A protein that is to recognize lysozyme at the site considered here must deal with a chemically mixed surface. Helices present leucines and a tryptophan among arginines and amides, while neighboring strands and loops add histidines and polar backbone groups. Covering the nonpolar parts is favorable, but any polar group that loses its water in the process needs a new partner.

The target sequence was: MMNDPILLAADLCRRSEGLRLRPYVCPAGYWTIGYGSRFLANGAAVTASTAPITAEYANALLQGTLAKLLPQILRLVRVPLTSGQQAALLDFTYNLGLPALAGSTLLKLLNAGQGNAARNQLLLWNHMHRNGQLITVAGLTLRRRAEWQLWAS

The starting design, a minibinder of 67 residues, was: MAGYNPDMEELSAEDLKKDLEDLKEFLSEIISNGKYGGMTDENVKSLEKFIAKVEKYYEKTKKKEEQ

Modelled complex:
């Protein structure tokens, strides 16, 4: 139970996303609820008129999303992963998207058996585009560091 | 769009300098307090080598911007 990658990732995700029981617009411009969820359990997109949810529903929604994401990550990775590595990649992919992982140098290094080099790649994913330029975002830096640490747990 | 590709060619020298300072701070924290969380000498050495690579790229980029 303590080594369940979904539970490990959910813990980090909850700390990083925070909890909002009513719809809000995330920095990327999407309607969001709970711990960063864009879709409800039934698959419906969050909108301004989405009803408030409970903390228990938000947590179940997060864990359900991570459970669906894990096999998609595992299909991209061609090497065995520890629970910590799976959890780190779950949080990374939840935050940044599966296409980001699929196209990453991180994945290429990991699949080449260079796990320590792949782990360090996490630390570079702390930028976003703003006015045509990449800027460093402190919240992303802290999240990538937490994933880096989780990787070895 | 939200995803960042770690192609350091997209980063300015100023951005690389900030990344480098952040990485060195992180390494210092890990060395000082990192015995919990699976820190090994190999992992510390790997991060040190990574930081050295970023530093070399920063110096190259800084020189290019200064002409």
């Amino acid at each position: 139970m303590m080594n369940d990658p979904i539970l490990l990732a959910a813990d980090l995700c909850r700390r990083s996303e925070g909890l909002r029981l009513r719809p809000y617009v995330c920095p990327a411009g999407y309607w969001t609820i709970g711990y960063g969820s864009r879709f409800l359990a039934n698959g419906a997109a969050v909108t301004a008129s989405t009803a408030p949810i409970t903390a228990e529903y938000a947590n179940a929604l997060l864990q359900g999303t991570l459970a669906k994401l894990l096999p998609q990550i595992l299909r991209l990775v061609r090497v065995p992963l520890t629970s910590g590595q799976q959890a780190a990649l779950l949080d990374f992919t939840y935050n940044l998207g599966l296409p980001a992982l699929a196209g990453s140098t991180l994945l290429k290094l990991l699949n080449a058996g260079q796990g320590n080099a792949a782990r360090n790649q996490l630390l570079l994913w702390n930028h976003m585009h703003r006015n045509g330029q990449l800027i460093t975002v402190a919240g992303l830096t802290l999240r990538r560091r937490a994933e880096w640490q989780l990787w070895a747990s | 769009m939200a995803g960042y590709n770690p192609d350091m060619e997209e980063l300015s020298a100023e951005d690389l300098k900030k990344d480098l300072e952040d990485l060195k701070e992180f390494l210092s924290e890990i060395i000082s307090n990192g015995k919990y969380g699976g820190m090994t000498d190999e992992n510390v050495k790997s991060l040190e080598k990574f930081i050295a690579k970023v530093e070399k790229y920063y110096e190259k980029t800084k020189k290019k911007e200064e002409q």

All structures and changes in binding were computed predictions, not laboratory measurements. A script made each candidate by introducing substitutions into the incumbent, the best design up to that point.

The first candidate combined Leu11His and Phe26Gln. Under these substitutions, the interface was predicted to become far weaker. In the starting binder, Leu11 lay in a loop against the target's His127, and Phe26 reached from the first helix to the target's Leu123, Arg145 and Trp148. The candidate could not be placed reliably on the target. Exchanging nonpolar contacts for polar side chains probably sacrificed favorable burial, although the cost could not be divided between the positions.

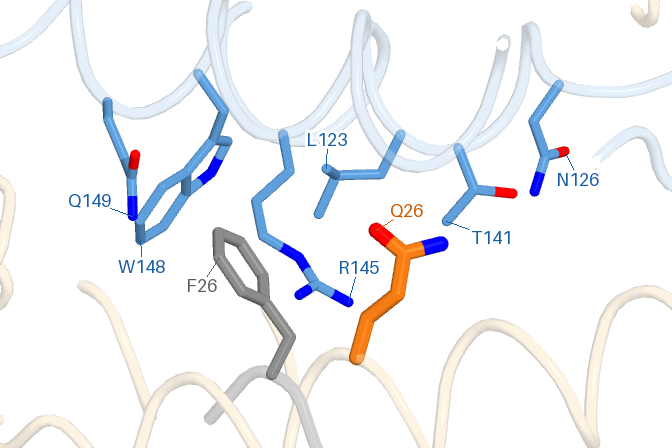
Phe26Gln is shown near the target's Leu123, Arg145 and Trp148, with the old side chain gray, the new one orange and target residues blue. Dashes in these pictures mark polar contacts in a single prediction; the discussion ignores those that don't recur across predictions.

The next candidate carried Phe26Leu and Asn33Lys. Computationally, it bound comparably to the incumbent, which was retained. Leu26 kept the target's Leu123 and Trp148 but gave up Arg145, and position 33 had no lasting contact before or after. Elsewhere, the binder's Asp19 gained a hydrogen bond to the target's Asn126, and Tyr36 settled against Trp148 and Gln149, perhaps offsetting the loss of the ring.

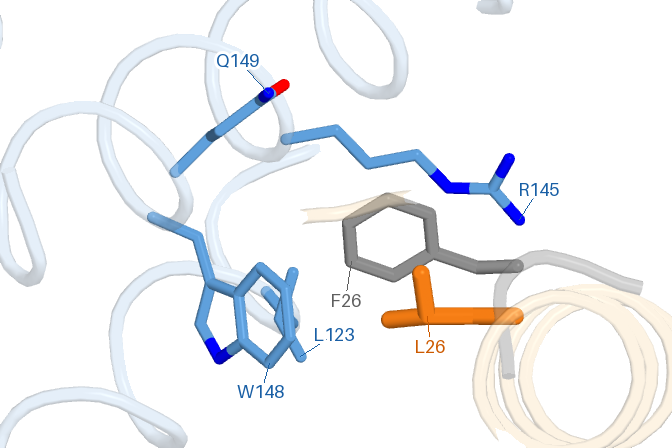
Phe26Leu is shown with the target's Leu123, Arg145, Trp148 and Gln149.

Leu23Tyr and Ser46Ala followed, and what they produced was much weaker predicted binding. Leu23 had rested on the target's Leu123, while Ser46, in the second helix, had hydrogen-bonded to the target's Asn120. No dependable arrangement emerged for the candidate. Tyrosine may have been too bulky for the leucine's place, and alanine lacked the serine hydroxyl; either could have been responsible.

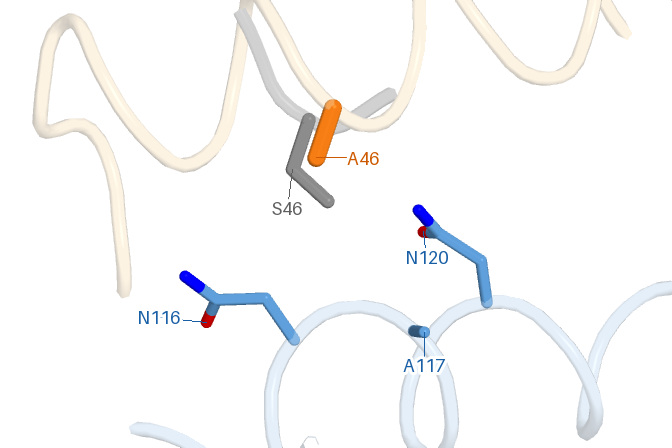
Ser46Ala is shown with the target's Asn116, Ala117 and Asn120.

Once Asn5Leu, Glu10Met and Gly37Tyr were introduced into the binder's loops, binding was expected to stay level with the incumbent. Asn5 had only grazed the target's Trp125, whereas Leu5 met Thr105, Gln121 and Leu124, and Tyr37 newly reached Gln149. The binder shifted, however, so that Tyr4 left the target's Leu134 and Met10 kept only a trace of the glutamate's contact there. Gains and losses apparently cancelled.

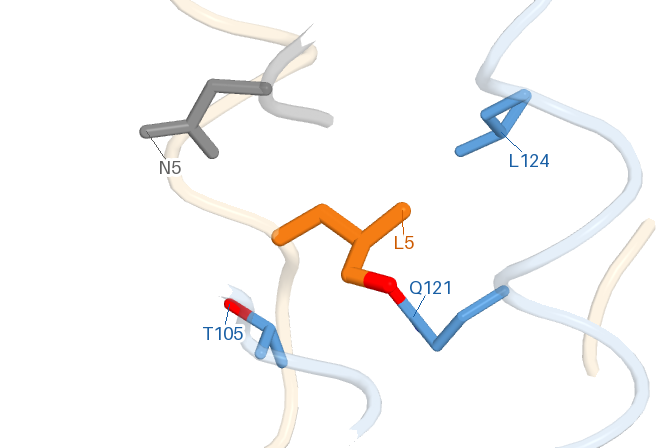
Asn5Leu is shown near the target's Thr105, Gln121 and Leu124, with the old binder superimposed on the new pose.

The candidate with Met1Gln, Phe26Leu and Met39Phe seemed, in the prediction, to bind less strongly than the incumbent. Met1 had made no stable contact, while Phe26 and the loop residue Met39 had shared the target's Trp148. The new placement was uncertain. Since Leu26 had been tolerated earlier, suspicion fell on the rigid ring at position 39, or on altering both neighbors of the tryptophan together.

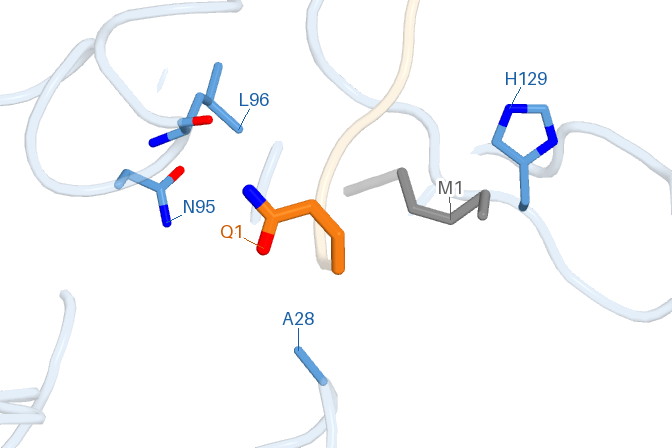
Met1Gln is overlaid on the earlier pose, near the target's Ala28, Asn95, Leu96 and His129.

Under Phe26Ile alone, the modelled interface became weaker. The phenylalanine's fit against the target's Leu123, Arg145 and Trp148 gave way to no well-defined complex. Isoleucine is about as hydrophobic as leucine but branches nearer the backbone, so this patch probably distinguished shape and reach as well as polarity.

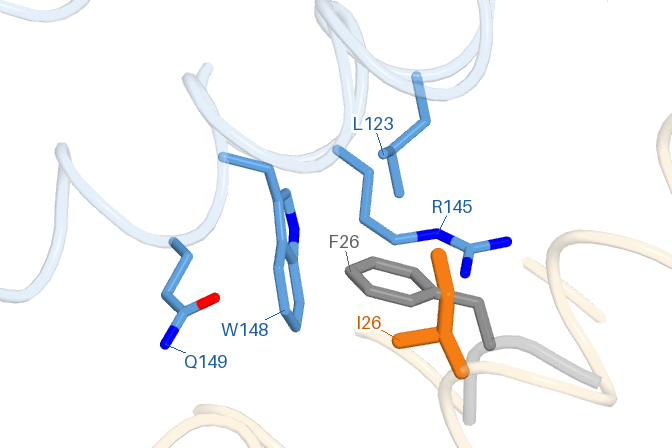
Phe26Ile is shown with the target's Leu123, Arg145 and Trp148.

A binder carrying Pro6Val and Glu25Arg was computed to bind comparably to the incumbent, still the starting design. Val6 leaned on the target's Leu134, where proline had only brushed Leu124, and the binder's Tyr36 reached Gln149. Arg25 lost the glutamate's marginal contact with the target's Arg145, as like charges might be expected to do. These peripheral changes brought no net advantage.

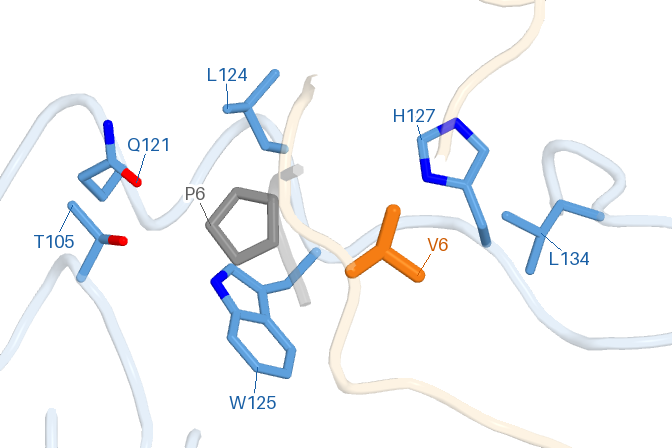
Pro6Val is shown with the target's Leu124, Trp125, His127 and Leu134.

What Met1Ser, Asp22Leu and Glu29Gln produced was far tighter predicted binding, and this candidate became the incumbent. The contacts explained little of it. Position 1 stayed free, position 22 kept a backbone-mediated hydrogen bond with the target's Arg145, and position 29 still only skimmed that arginine. Elsewhere, the binder's Asn43 gained a hydrogen bond to the target's Arg119. Removing carboxylates from the first helix may have lowered the cost of shedding water, but no substitution was tested separately.

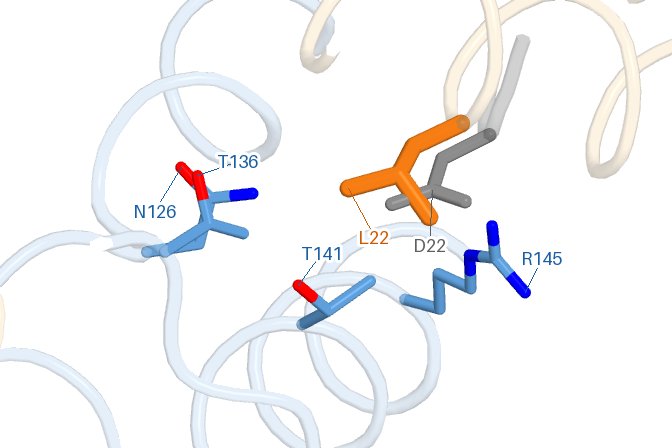
Asp22Leu is shown with the target's Asn126, Thr136, Thr141 and Arg145.

With Pro6Gly and Asp19Glu added, binding was expected to increase, and both were carried forward. Asp19 had hydrogen-bonded to the target's His127; the longer glutamate kept that bond, added one to Asn126 and lay against Leu124 and His127. Gly6 surrendered the contact that proline had by then made with the target's Leu134, but the binder's Tyr4 now nestled against Leu96, Met128 and Leu140. Greater reach from the helix and greater freedom in the loop could both have contributed.

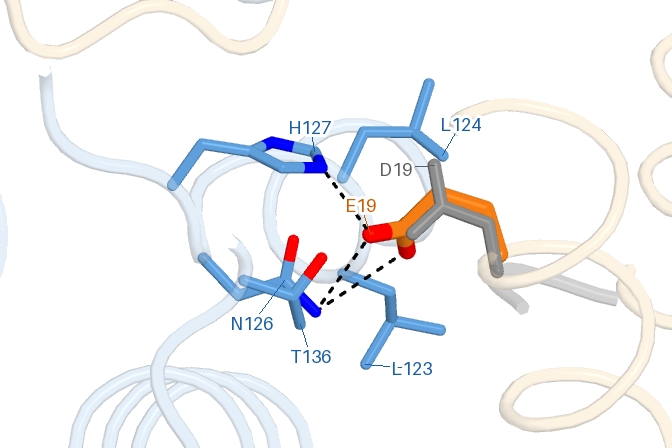
Asp19Glu is shown with the target's Leu124, Asn126 and His127.

The Asn5Val candidate appeared, as modelled, to bind more strongly than the incumbent and replaced it. Asn5 had made a hydrogen bond involving backbone with the target's His127. Val5 paired with that residue main chain to main chain and covered Leu134, while the binder's Asp7 gained contact with Ser104. Here the credit belonged to a single substitution. Valine favors extended conformations, which plausibly suited a segment running beside a target strand.

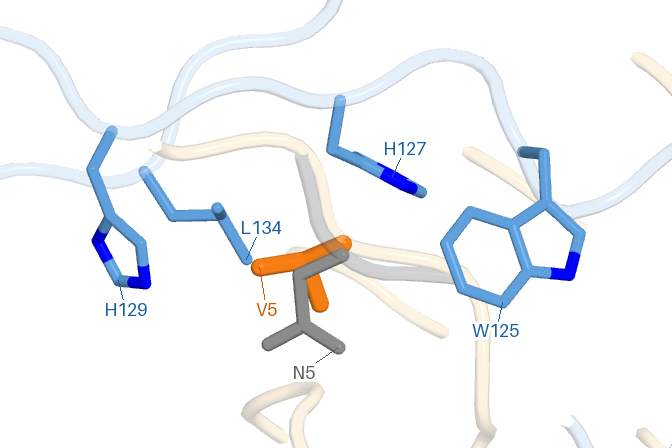
Asn5Val is shown with the target's Trp125, His127, His129 and Leu134.

Under Asp7Asn, Glu19Ser and Phe26Leu, the interface was predicted to become neither stronger nor weaker, and the incumbent stood. Asn7 retained the aspartate's hydrogen bonding to the target's Thr105, adding a bond to the Gly103 backbone and contact with Trp125. The binder's Asp15 also reached Leu134. Against this, Ser19 kept only the bond to His127, and both Leu26 and Asn43 were parted from the target's Trp148. A gain in the loop may have masked losses along the helices.

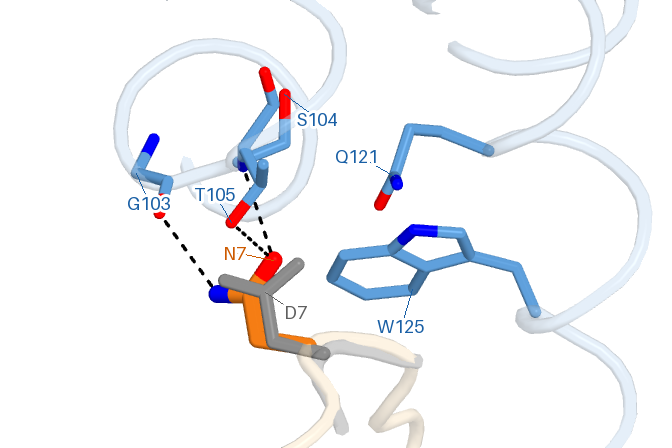
Asp7Asn is shown with the target's Gly103, Ser104, Thr105 and Trp125.

Gly3Ala, Gly6His and Leu22Ile came next. Computationally, this candidate compared unfavorably with the incumbent. Gly3 had shared a main-chain hydrogen bond with the target's His129, which Ala3 lacked. His6 hardly met Trp125, and Ile22 preserved the bond to Arg145. The binder's Asp7 also lost its packing against Ser104 and Thr105, as did Glu19 against His127. The pattern suggested a disturbed loop, without identifying the substitution responsible.

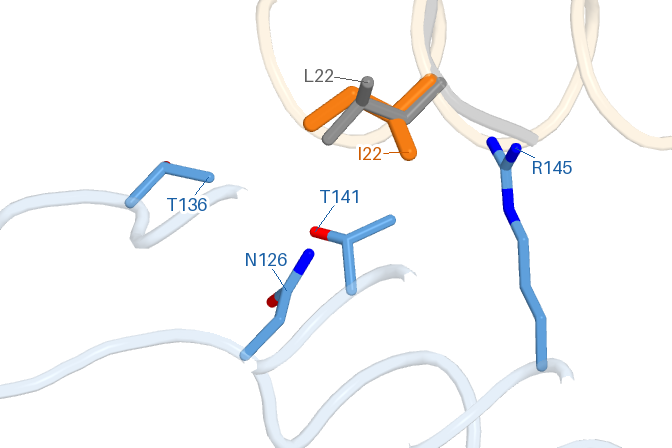
Leu22Ile is shown with the target's Asn126, Thr136, Thr141 and Arg145.

What Glu10Asp produced was essentially unaltered predicted binding, and it was not adopted. Either acid merely brushed the target's Leu134, so shortening this loop side chain while keeping its charge presumably left little to gain or lose.

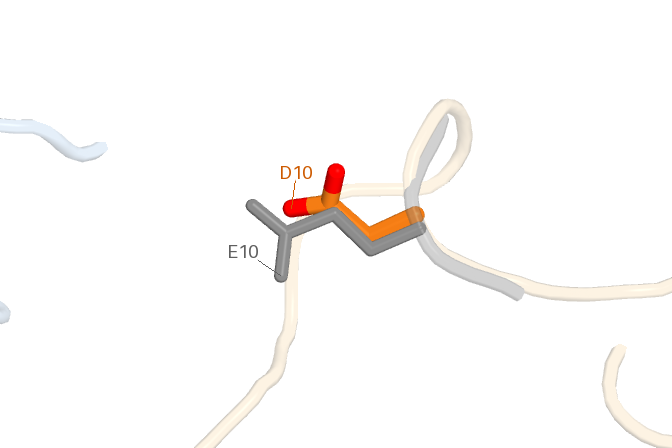
Glu10Asp is shown with no target residue near enough to be drawn.

Once Ser1Phe, Val5Leu and Glu10Ile were combined, binding was expected to fall far below that of the incumbent. The binder moved, its main-chain pairing with the target's His127 and His129 disappeared, and Tyr4 came away from Leu96 and Met128. In return, Phe1 and Leu5 made only glancing contacts and Ile10 none that persisted. Loss of valine's preference for an extended backbone was a plausible cause, though not an isolated one.

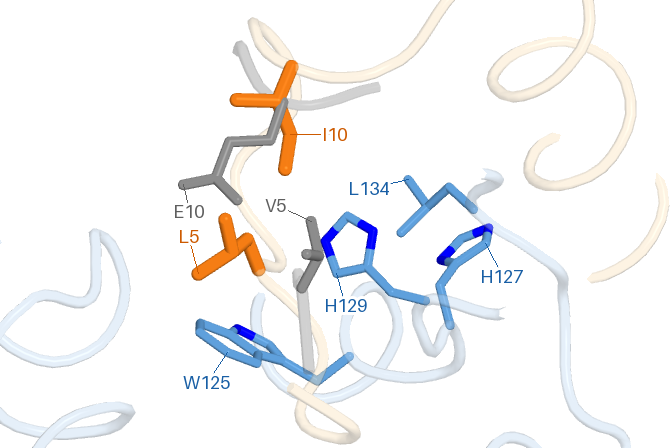
Val5Leu and Glu10Ile are shown with the target's Trp125, His127, His129 and Leu134.

The candidate bearing Leu23Met, Gln29Trp and Tyr36Glu seemed by computation to bind about as strongly as the incumbent, which remained. Met23 traded the target's Leu123 for Leu124, one nonpolar neighbor for another. Trp29 and Glu36 scarcely reached the target's Gln149, so even the large indole found little to cover. A new hydrogen bond from the binder's Glu42 to the target's Asn116 brought no evident net benefit.

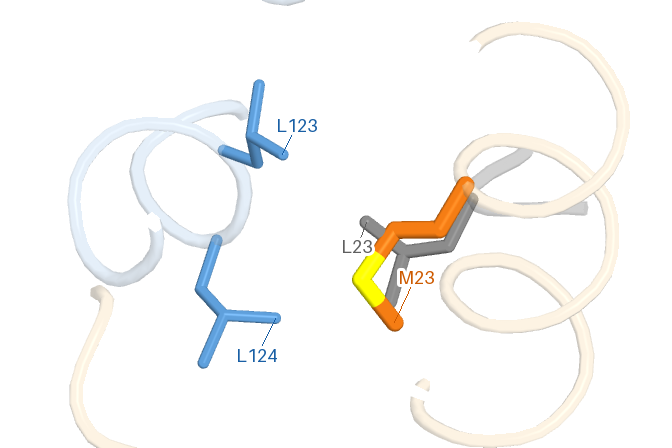
Leu23Met is shown with the target's Leu123 and Leu124.

Under Gly6Phe, the predicted interface became weaker. Glycine had lain at the fringe of the target's Leu124 and Trp125, and the ring made fuller contact with Ala100 and Trp125. The adjacent Asp7, however, lost its packing on the target's Ser104 and Thr105 and its hydrogen bond to the Thr105 backbone. The added nonpolar contact apparently did not repay the disruption next door.

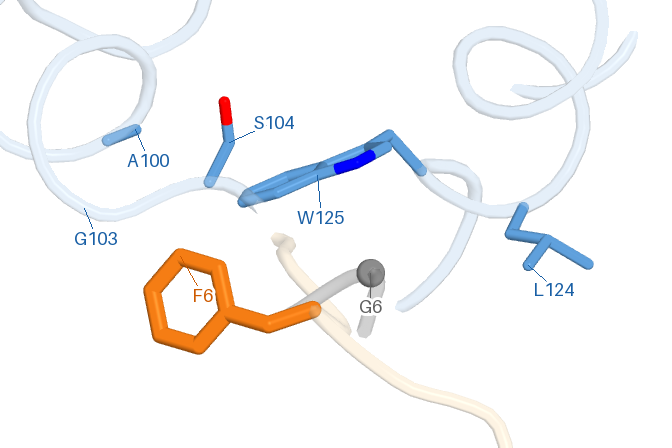
Gly6Phe is shown with the target's Ala100, Ser104, Leu124 and Trp125.

The binder carrying Gly3Leu, Asp7Asn and Asn43Asp was computed to bind favorably compared with the incumbent and succeeded it. Leu3 kept the main-chain bond to the target's His129 and added packing on the target's Ala28 and Met128, showing that this bond did not require glycine. Asn7 again reached the Gly103 backbone, and Asp43 turned a hydrogen bond with the target's Arg119 into a salt bridge. Together these presumably outweighed the loss of contact between Glu19 and the target's His127, although their separate shares were unknown.

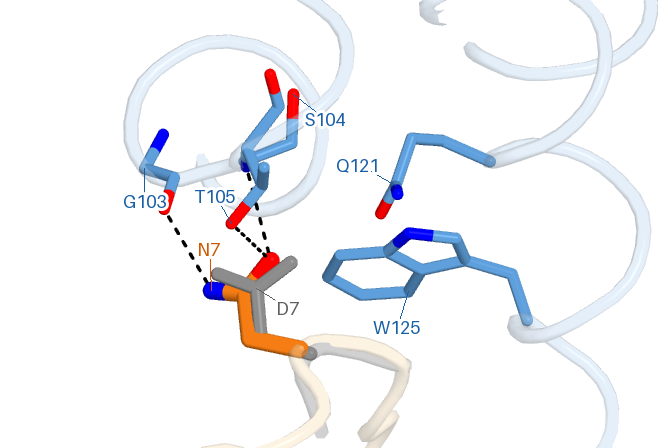
Asp7Asn is shown with the target's Gly103, Ser104 and Thr105.

What Asn7Thr, Leu11Thr and Phe26Gln produced was much weaker binding in the prediction. Asn7 had bonded to the target's Gly103 and Thr105, Leu11 had covered His127, and Phe26 had spanned Leu123, Arg145 and Trp148. No trustworthy placement was found afterward. As in the first candidate, positions 11 and 26 had turned polar together, which again pointed to lost nonpolar burial, here possibly compounded by the change at position 7.

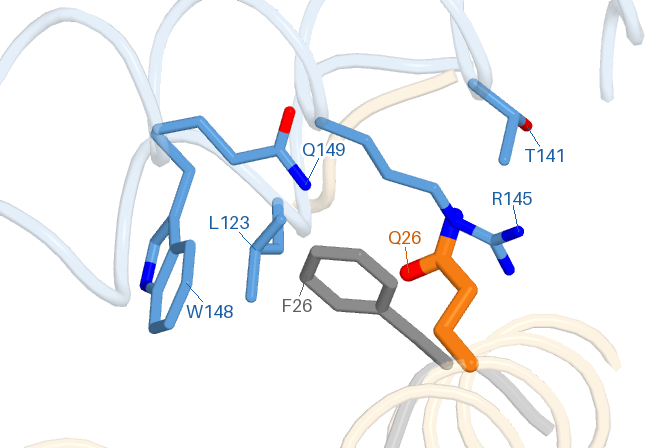
Phe26Gln is overlaid on the earlier pose, near the target's Leu123, Arg145 and Trp148.

The Lys24Arg candidate appeared, as modelled, to bind about as strongly as the incumbent and was not kept. Neither basic side chain engaged the target steadily from this position on the first helix, consistent with a neutral exchange.

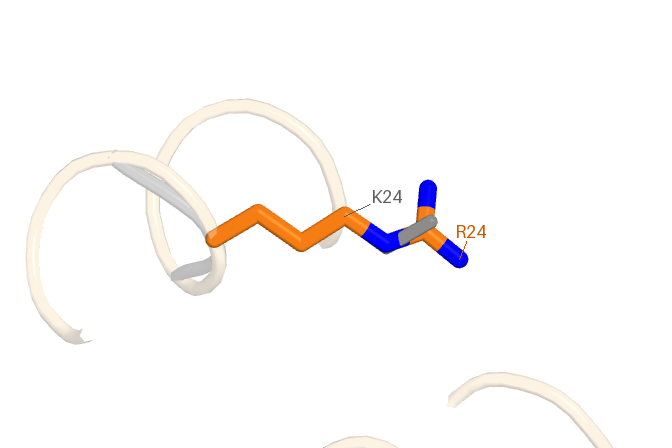
Lys24Arg is shown with no target residue close enough to be drawn.

The best design overall was therefore the incumbent established by Gly3Leu, Asp7Asn and Asn43Asp, which also inherited Met1Ser, Asn5Val, Pro6Gly, Asp19Glu, Asp22Leu and Glu29Gln. Its interface was modelled with confidence, and its predicted binding was far stronger than that of the starting design.

Its sequence was: SALYVGNMEELSAEDLKKELELLKEFLSQIISNGKYGGMTDEDVKSLEKFIAKVEKYYEKTKKKEEQ

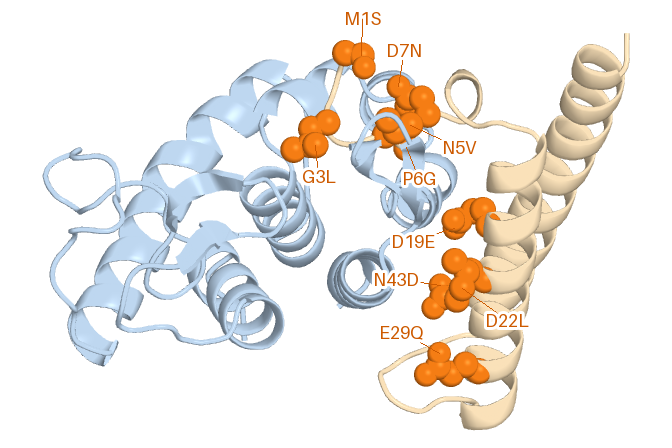
The whole final complex is shown with the target pale blue, the binder pale orange and the side chains that differ from the start as orange spheres.

The predictions favored a binder that engaged lysozyme with both an extended loop and its helices. In the loop, Leu3 and Val5 paired their backbones with the target's His129 and His127 while offering nonpolar side chains, and Tyr4 covered the target's Leu96, Met128 and Leu140. Glycine suited position 6, asparagine at position 7 supplied hydrogen bonds to the target's Gly103 and Thr105, and Met8 and Leu11 rested on Leu124 and His127.

In the helical body, the favored arrangement set the nonpolar Leu23, Phe26, Ile30, Met39 and Phe50 over the target's Leu123, Leu124 and Trp148, with leucine tolerated at position 26 in some combinations. Polar partners surrounded this patch: the binder's Glu19, Glu25, Asp43 and Ser46 met the target's Asn126, Arg145, Arg119 and Asn120, respectively. Uncharged residues at positions 22 and 29 accompanied a large predicted gain. The predictions disfavored isoleucine at position 26, polar residues at positions 11 and 26 together, Leu23Tyr paired with Ser46Ala, and a bulky ring at position 6. Added hydrophobic bulk did not help where it came at the expense of the loop's hydrogen bonds to the target.